# Side-chain replacements in a nanobody against ChaB

The target was the archaeal cation transport regulator ChaB.

Target sequence: MPWNSTEDLPEDIRTNLPSKAQEIFLNAFNSAWTGPCKDKASERDPCAFQRAWDAVKNLYRQEGDNWVSKDSITACPVSYS

Starting nanobody, numbered sequentially along the chain: QVQLVESGGGLVQAGGSLRLSCAASRRSVSDYSMAWFRQAPGKEREFVAKIKKRSDTTTYGDSVKGRFTISRDKGKNTVYLQMDSLKPEDTAVYYCAASSLNLTSNYLYLFEYWGQGTQVTVSS

In silico complex, binder last:
């Protein structure tokens, strides 16, 4: 079932992901559930959840117990003289 | 990212035993809550067992309590599901799953990594 906002996401998701990752999870789940996963019968939810996690993994990575944005990760310093 | 490969599925007679393995690579199984789920044809995927990350705490679905045991072998980076007293109702595809999250529940949407599944068939 699609969610209307990140406040409607399950508590374990809301307490474990950064706010922006929650938005990505929500939007990807809703998009998948109403689109490519809609005709999957008992696999509809697993299909949509996997696509939501794929979207999060695309933009975030695990760092210990935390999920951190790949965009906020500083590249290795390059020295310029 | 952790990668998971299940093995050990097959055909077994009712009352028999089978041990499933979930071999992990790229990351330690101790850093994840590791779980088994199963899905019989036409049914929703259901929680079977979980071993909590960095802990020996285990949780079982009601239909398998007392018959199934989940365990972790850090040296082999593998999680096992020992299935005893098997019944035809245990026939399903069994999936290994992993979650990096600090979990308070066992819903399938909490697991971000999944294996491809292994078939277990219990004949009467």
């Amino acid at each position: 079932m699609p969610w209307n906002s990140t406040e409607d996401l399950p508590e374990d998701i809301r307490t474990n992901l950064p706010s922006k990752a929650q938005e990505i999870f929500l939007n990807a789940f809703n998009s998948a559930w109403t689109g490519p996963c809609k005709d999957k019968a008992s696999e509809r939810d697993p299909c949509a959840f996997q696509r939501a996690w794929d979207a999060v993994k695309n933009l975030y990575r695990q760092e210990g117990d935390n999920w951190v944005s790949k965009d906020s990760i500083t590249a290795c310093p390059v020295s310029y003289s | 990212q952790v990668q998971l490969v299940e093995s050990g599925g097959g055909l077994v007679q009712a009352g028999g035993s089978l041990r499933l393995s979930c071999a992990a690579s790229r990351r330690s199984v101790s850093d994840y809550s590791m779980a088994w789920f199963r899905q019989a044809p036409g049914k929703e995927r259901e929680f079977v067992a979980k071993i909590k990350k960095r802990s020996d705490t285990t949780t079982y679905g009601d239909s398998v309590k007392g018959r199934f045991t989940i365990s972790r072998d850090k040296g082999k980076n593998t999680v096992y599901l020992q299935m005893d007293s098997l019944k035809p109702e245990d026939t399903a595809v069994y999936y290994c799953a992993a979650s990096s999250l600090n979990l308070t529940s066992n819903y399938l949407y909490l697991f971000e990594y999944w294996g491809q599944g292994t078939q277990v068939t219990v004949s009467s």

All structures and effects on binding were computed, so they are plausible estimates rather than measurements.

## Round 1: aspartate in place of Tyr109, tryptophan in place of Tyr113

By the model's reckoning, this double CDR3 variant was a far weaker binder than the starting design, the first reference. Tyr109 had nestled against the target's Pro10, Ile13 and Phe49, and Tyr113 against its Lys57 and Gln62. The variant could not be placed reliably. A carboxylate probably suited the hydrophobic patch poorly, though either replacement could have been responsible.

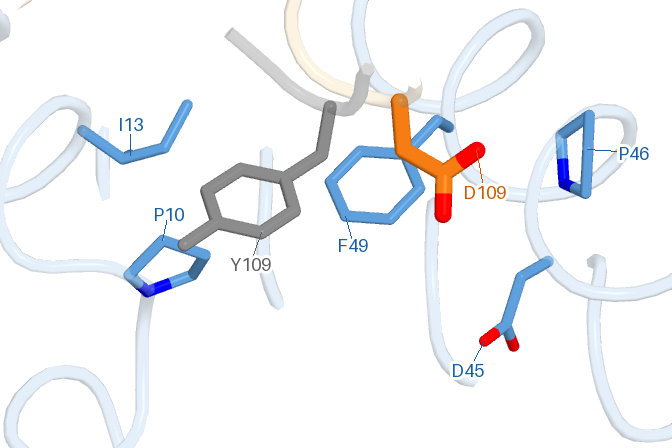
Aspartate (orange) in place of Tyr109 (gray), with the target's Pro10, Ile13 and Phe49 in blue. Dashes in these pictures mark polar contacts in a single prediction; some don't hold up in repeat predictions, and the text doesn't count them.

## Round 2: leucine in place of Phe111

In terms of predicted binding, this leucine was a long step backward from the reference. Phe111 in CDR3 had only grazed the target's Trp53, yet without it no dependable complex emerged. The contacts did not explain this; the ring may have supported the loop's shape.

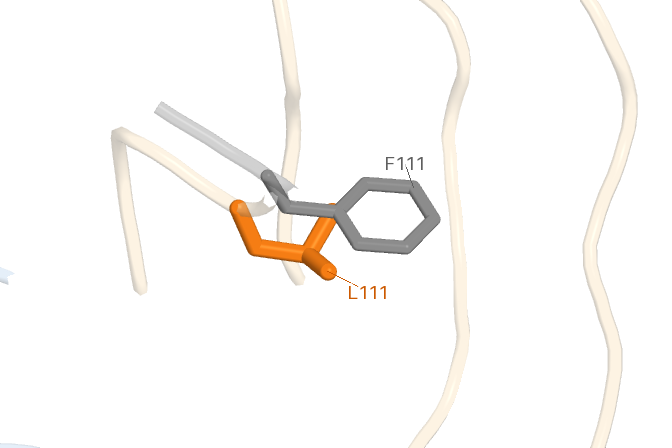
Leucine in place of Phe111, with no target residue close enough to draw.

## Round 3: isoleucine in place of Leu110

This CDR3 replacement enhanced computed affinity, and the variant became the reference. Leucine had touched the target's Asp12 and Ile13, whereas isoleucine met only Asp12. The binder's Tyr109 gained contact with that aspartate, and its Glu112 a hydrogen bond to ChaB's Trp67, while its Asn102 and Thr104 lost hydrogen bonds. Branching nearer the backbone may have resettled the loop.

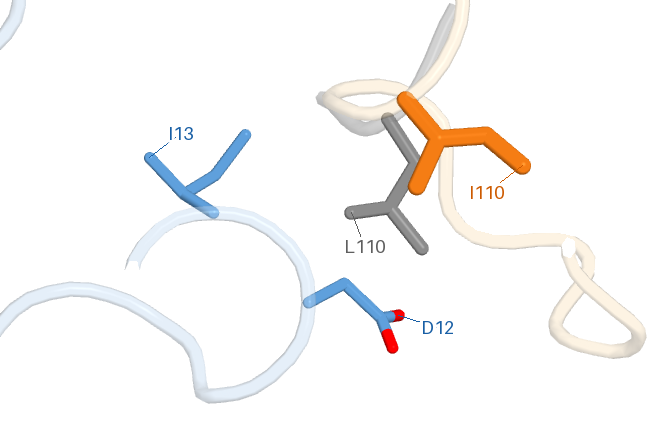
Isoleucine in place of Leu110, beside the target's Asp12 and Ile13.

## Round 4: asparagine in place of Tyr32, phenylalanine in place of Tyr113

With both replacements made, the nanobody was expected to bind far worse than the reference. Tyr32 in CDR1 and Tyr113 had each touched and hydrogen-bonded to the target's Gln62, and the variant's position was uncertain. Losing both hydroxyls, or the ring at position 32, may have mattered, but the effects were not separated.

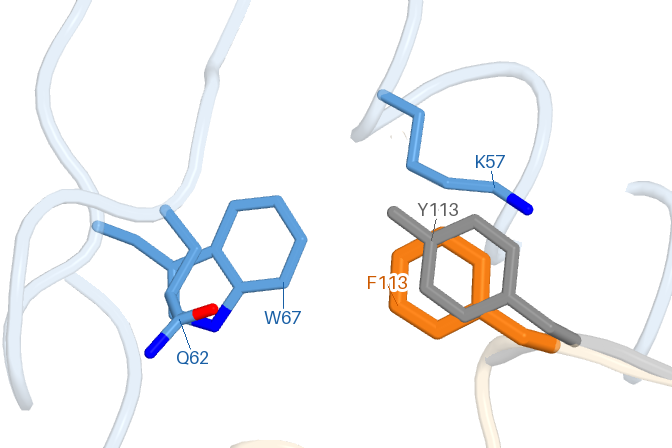
Phenylalanine in place of Tyr113, near the target's Lys57, Gln62 and Trp67.

## Round 5: serine in place of Asp31, tryptophan in place of Leu101

The predicted effect of this pair was stronger binding, and both were carried forward. Position 31 in CDR1 made no lasting contact before or after. In CDR3, Leu101 had reached the target's Asn16 and Trp53; tryptophan kept these and added Ile13, Leu17 and Trp67. The broad indole plausibly buried more nonpolar surface, although it was not tested alone.

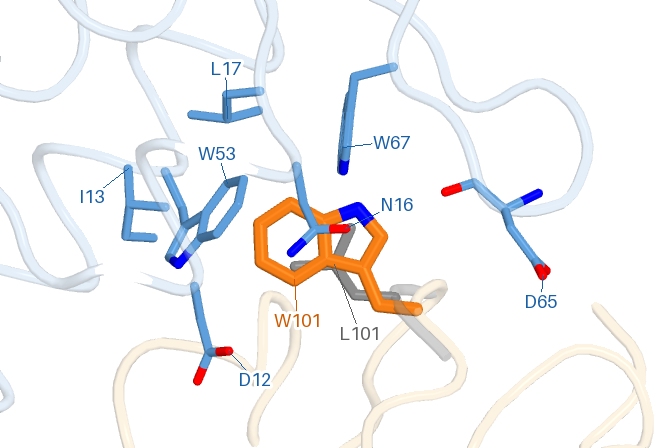
Tryptophan in place of Leu101, among the target's Ile13, Asn16, Leu17, Trp53 and Trp67.

## Round 6: tyrosine in place of Glu112

The model judged the tyrosine variant a much weaker binder than the reference. Like glutamate, this CDR3 tyrosine lay against the target's Trp53 and Trp67, with a backbone hydrogen bond to its Lys57. It also reached ChaB's Gln62. Elsewhere the binder's Arg45 gained a salt bridge and its Ser100 lost a hydrogen bond. Removing a negative charge near the lysine may have outweighed the gains.

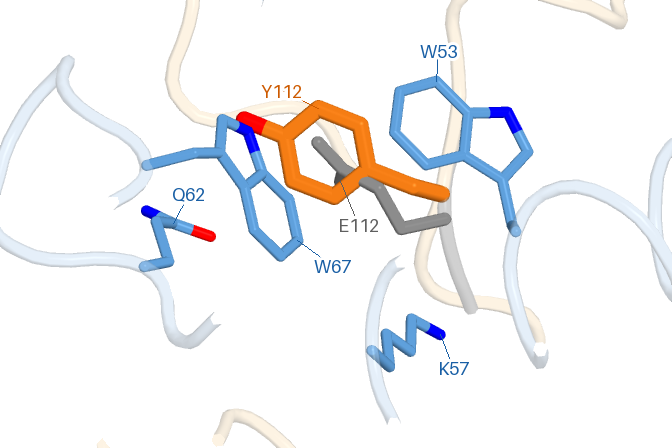
Tyrosine in place of Glu112, with the target's Trp53, Lys57, Gln62 and Trp67.

## Round 7: arginine in place of Ser105

For modelled binding, this CDR3 arginine was neither a clear gain nor a loss, and serine stayed. A hydrogen bond to the target's Asp12 gave way to packing and a salt bridge with the same residue. The cost of desolvating and ordering a long side chain perhaps offset the attraction.

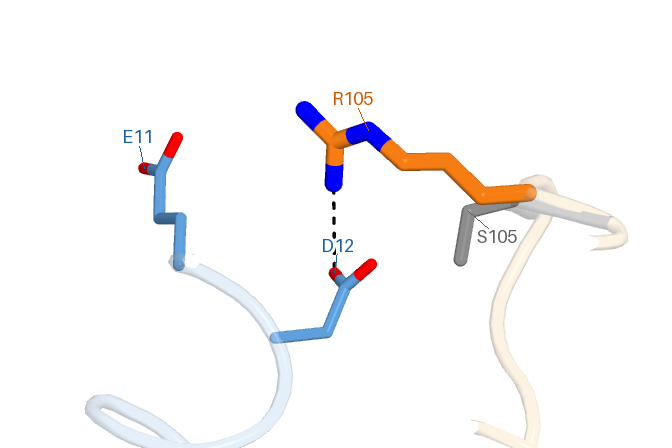
Arginine in place of Ser105, near the target's Glu11 and Asp12.

## Round 8: serine in place of Tyr113

The serine replacement raised predicted affinity and gave a new reference. Tyrosine had rested on the target's Lys57 and Gln62, hydrogen-bonding to the latter, whereas serine scarcely brushed Lys57. The binder's Glu112 also lost its hydrogen bond to ChaB's Trp67. These losses left the improvement unexplained.

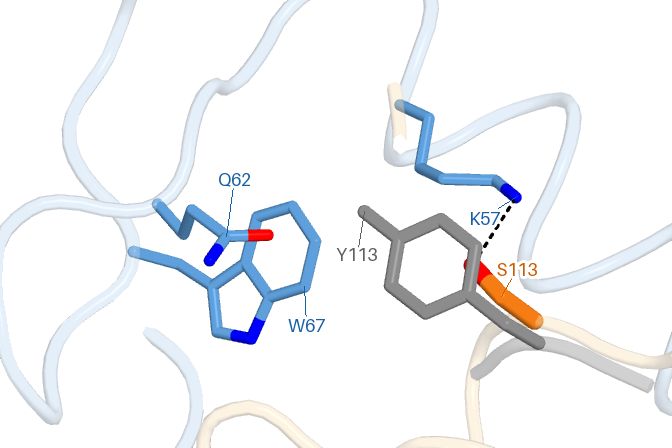
Serine in place of Tyr113, near the target's Lys57, Gln62 and Trp67.

## Round 9: tryptophan in place of Glu112

Given this tryptophan, the nanobody was predicted to bind much worse than the reference. Glutamate had fitted against the target's Trp53 and Trp67, beside Lys57, but the variant found no convincing arrangement. A bulky, neutral indole presumably matched neither the space nor the nearby charge.

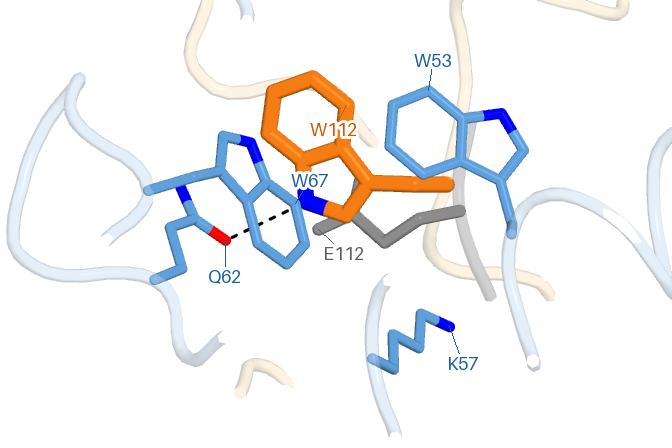
Tryptophan in place of Glu112, with the target's Trp53, Lys57, Gln62 and Trp67.

## Round 10: aspartate in place of Lys53

The computed effect of this CDR2 aspartate was much weaker binding than the reference's. Lysine had formed a salt bridge with the target's Asp65 and a hydrogen bond to its Gly64 backbone. Aspartate kept neither, and the like charges probably repelled each other.

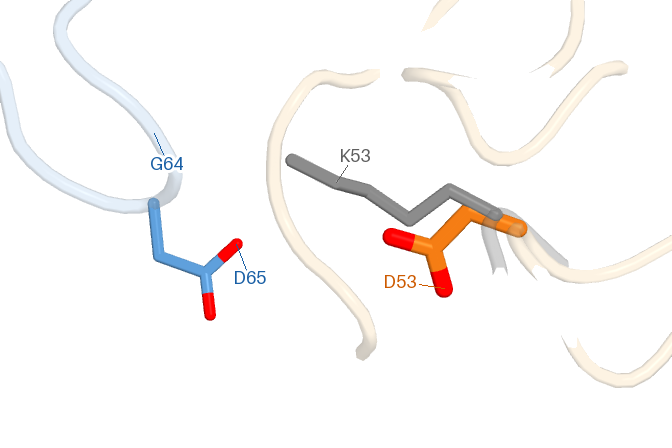
Aspartate in place of Lys53, near the target's Gly64 and Asp65.

## Round 11: leucine in place of Ser31

By the model's estimate, the leucine variant was about as good a binder as the reference, which was retained. Neither residue held steady contact with ChaB, which may explain the indifference. A new hydrogen bond from the binder's Arg27 to the target's Gln62 brought no evident benefit.

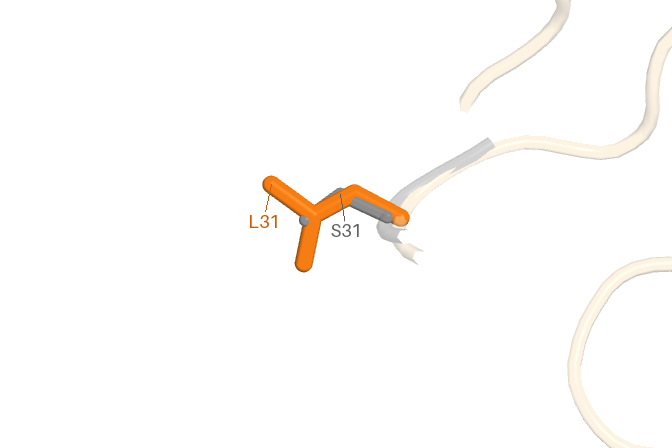
Leucine in place of Ser31, with no target residue close enough to draw.

## Round 12: threonine in place of Ser31, aspartate in place of Phe111

In predicted binding, this pair fell far behind the reference. Ser31 had lacked a steady partner and Phe111 had only skimmed the target's Trp53, yet the variant could not be positioned with confidence. Round 2 made the lost ring the likelier cause, without excluding threonine.

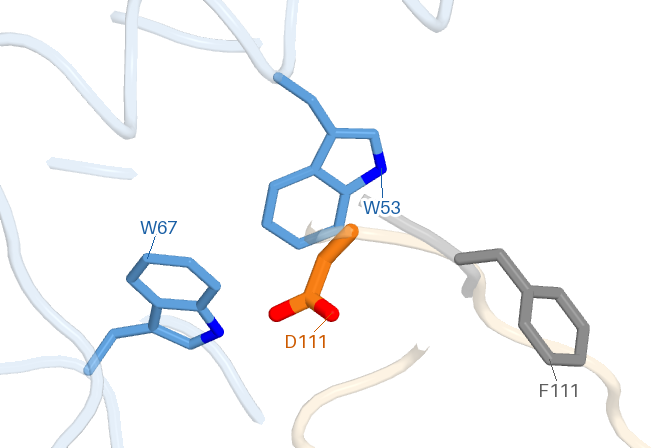
Aspartate in place of Phe111, laid onto the reference pose near the target's Trp53 and Trp67.

## Round 13: tyrosine in place of Ser31, isoleucine in place of Phe111

Together these replacements sharply reduced modelled affinity relative to the reference. Again little direct contact was at stake, and again no trustworthy complex formed. Hydrophobicity alone seemed insufficient at position 111, although the tyrosine could have contributed.

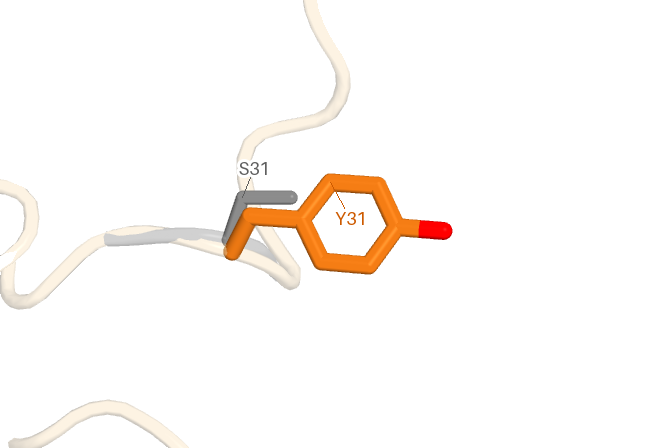
Tyrosine in place of Ser31, laid onto the reference pose, with no target residue close enough to draw.

## Round 14: aspartate in place of Glu112

With this shorter acid, the nanobody was expected to bind about equally well, and glutamate stayed. Aspartate preserved the contacts with the target's Trp53, Trp67 and Lys57, adding a salt bridge to that lysine and a hydrogen bond to its Gln62. Keeping the charge appeared to matter more than adding bonds.

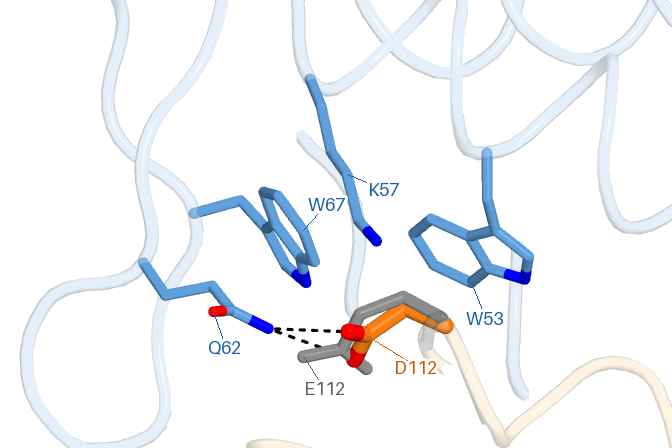
Aspartate in place of Glu112, with the target's Trp53, Lys57, Gln62 and Trp67.

## Round 15: leucine in place of Glu112

The expected result of this leucine was far weaker binding than the reference's. It still touched the target's Trp53 but lost Trp67 and the backbone bond to Lys57. The nanobody shifted, gaining contacts with ChaB's Asp12 while losing hydrogen bonds to its Gln62 and Ser42. Since leucine is near glutamate in size, the missing carboxylate seemed more important than bulk.

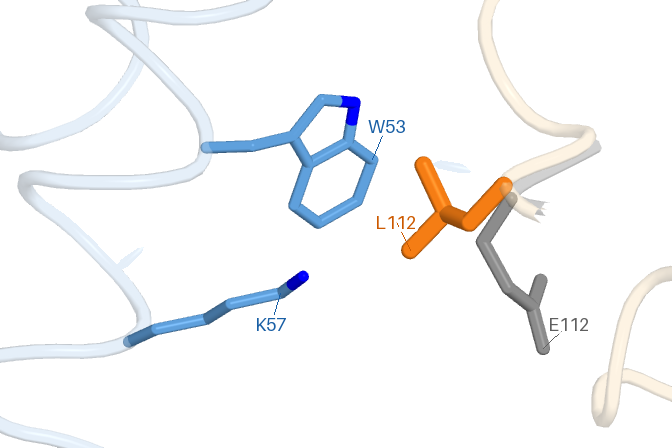
Leucine in place of Glu112, with the reference laid onto the new pose beside the target's Trp53 and Lys57.

## Round 16: leucine in place of Trp101, phenylalanine in place of Leu103

As modelled, this double CDR3 variant was a far weaker binder than the reference. Position 101 gave up the target's Ile13, Leu17 and Trp67, while position 103 kept the target's Asp12 but lost Asn16. This fitted a role for the indole, though once more it was not isolated.

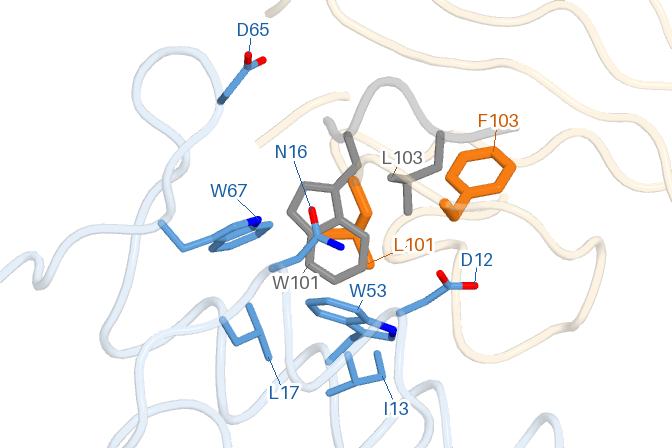
Leucine in place of Trp101 and phenylalanine in place of Leu103, with the target's Asp12, Ile13, Asn16, Leu17, Trp53 and Trp67.

## The resulting design

The best design came from round 8 and carried Ser31, Trp101, Ile110 and Ser113. It was predicted to bind far better than the start, with a confidently modelled interface.

Final sequence: QVQLVESGGGLVQAGGSLRLSCAASRRSVSSYSMAWFRQAPGKEREFVAKIKKRSDTTTYGDSVKGRFTISRDKGKNTVYLQMDSLKPEDTAVYYCAASSWNLTSNYLYIFESWGQGTQVTVSS

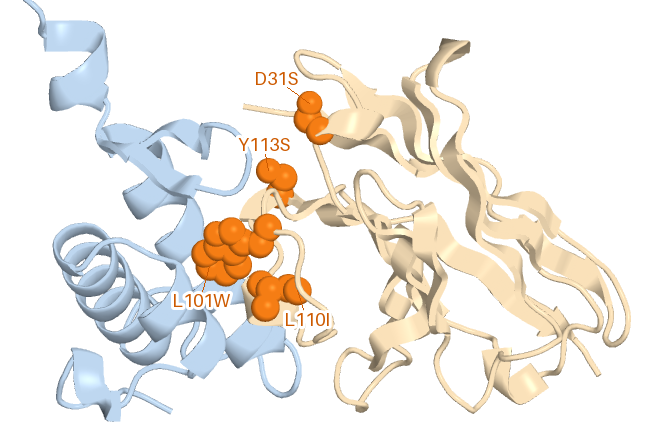
The final complex, with ChaB pale blue, the nanobody pale orange and the replaced side chains as orange spheres.

## What the predictions favored

The predictions favored a CDR3 that covered ChaB's nonpolar surface: Trp101 against the target's Ile13, Leu17, Trp53 and Trp67, and Tyr109 against its Pro10, Ile13 and Phe49, although neither was varied alone. They also preferred isoleucine at binder position 110, phenylalanine at 111, either acid at 112 and a small serine over tyrosine at 113. Outside that loop, the binder's positive Lys53 and Arg54 paired with the target's Asp65, and its Tyr32 hydrogen-bonded to the target's Gln62. Binder positions 31 and 105 tolerated leucine and arginine, respectively.

The changes to avoid, by these predictions, were a neutral aromatic or aliphatic residue at 112, an acid at 53, and loss of the Phe111 ring, however little it touched the target.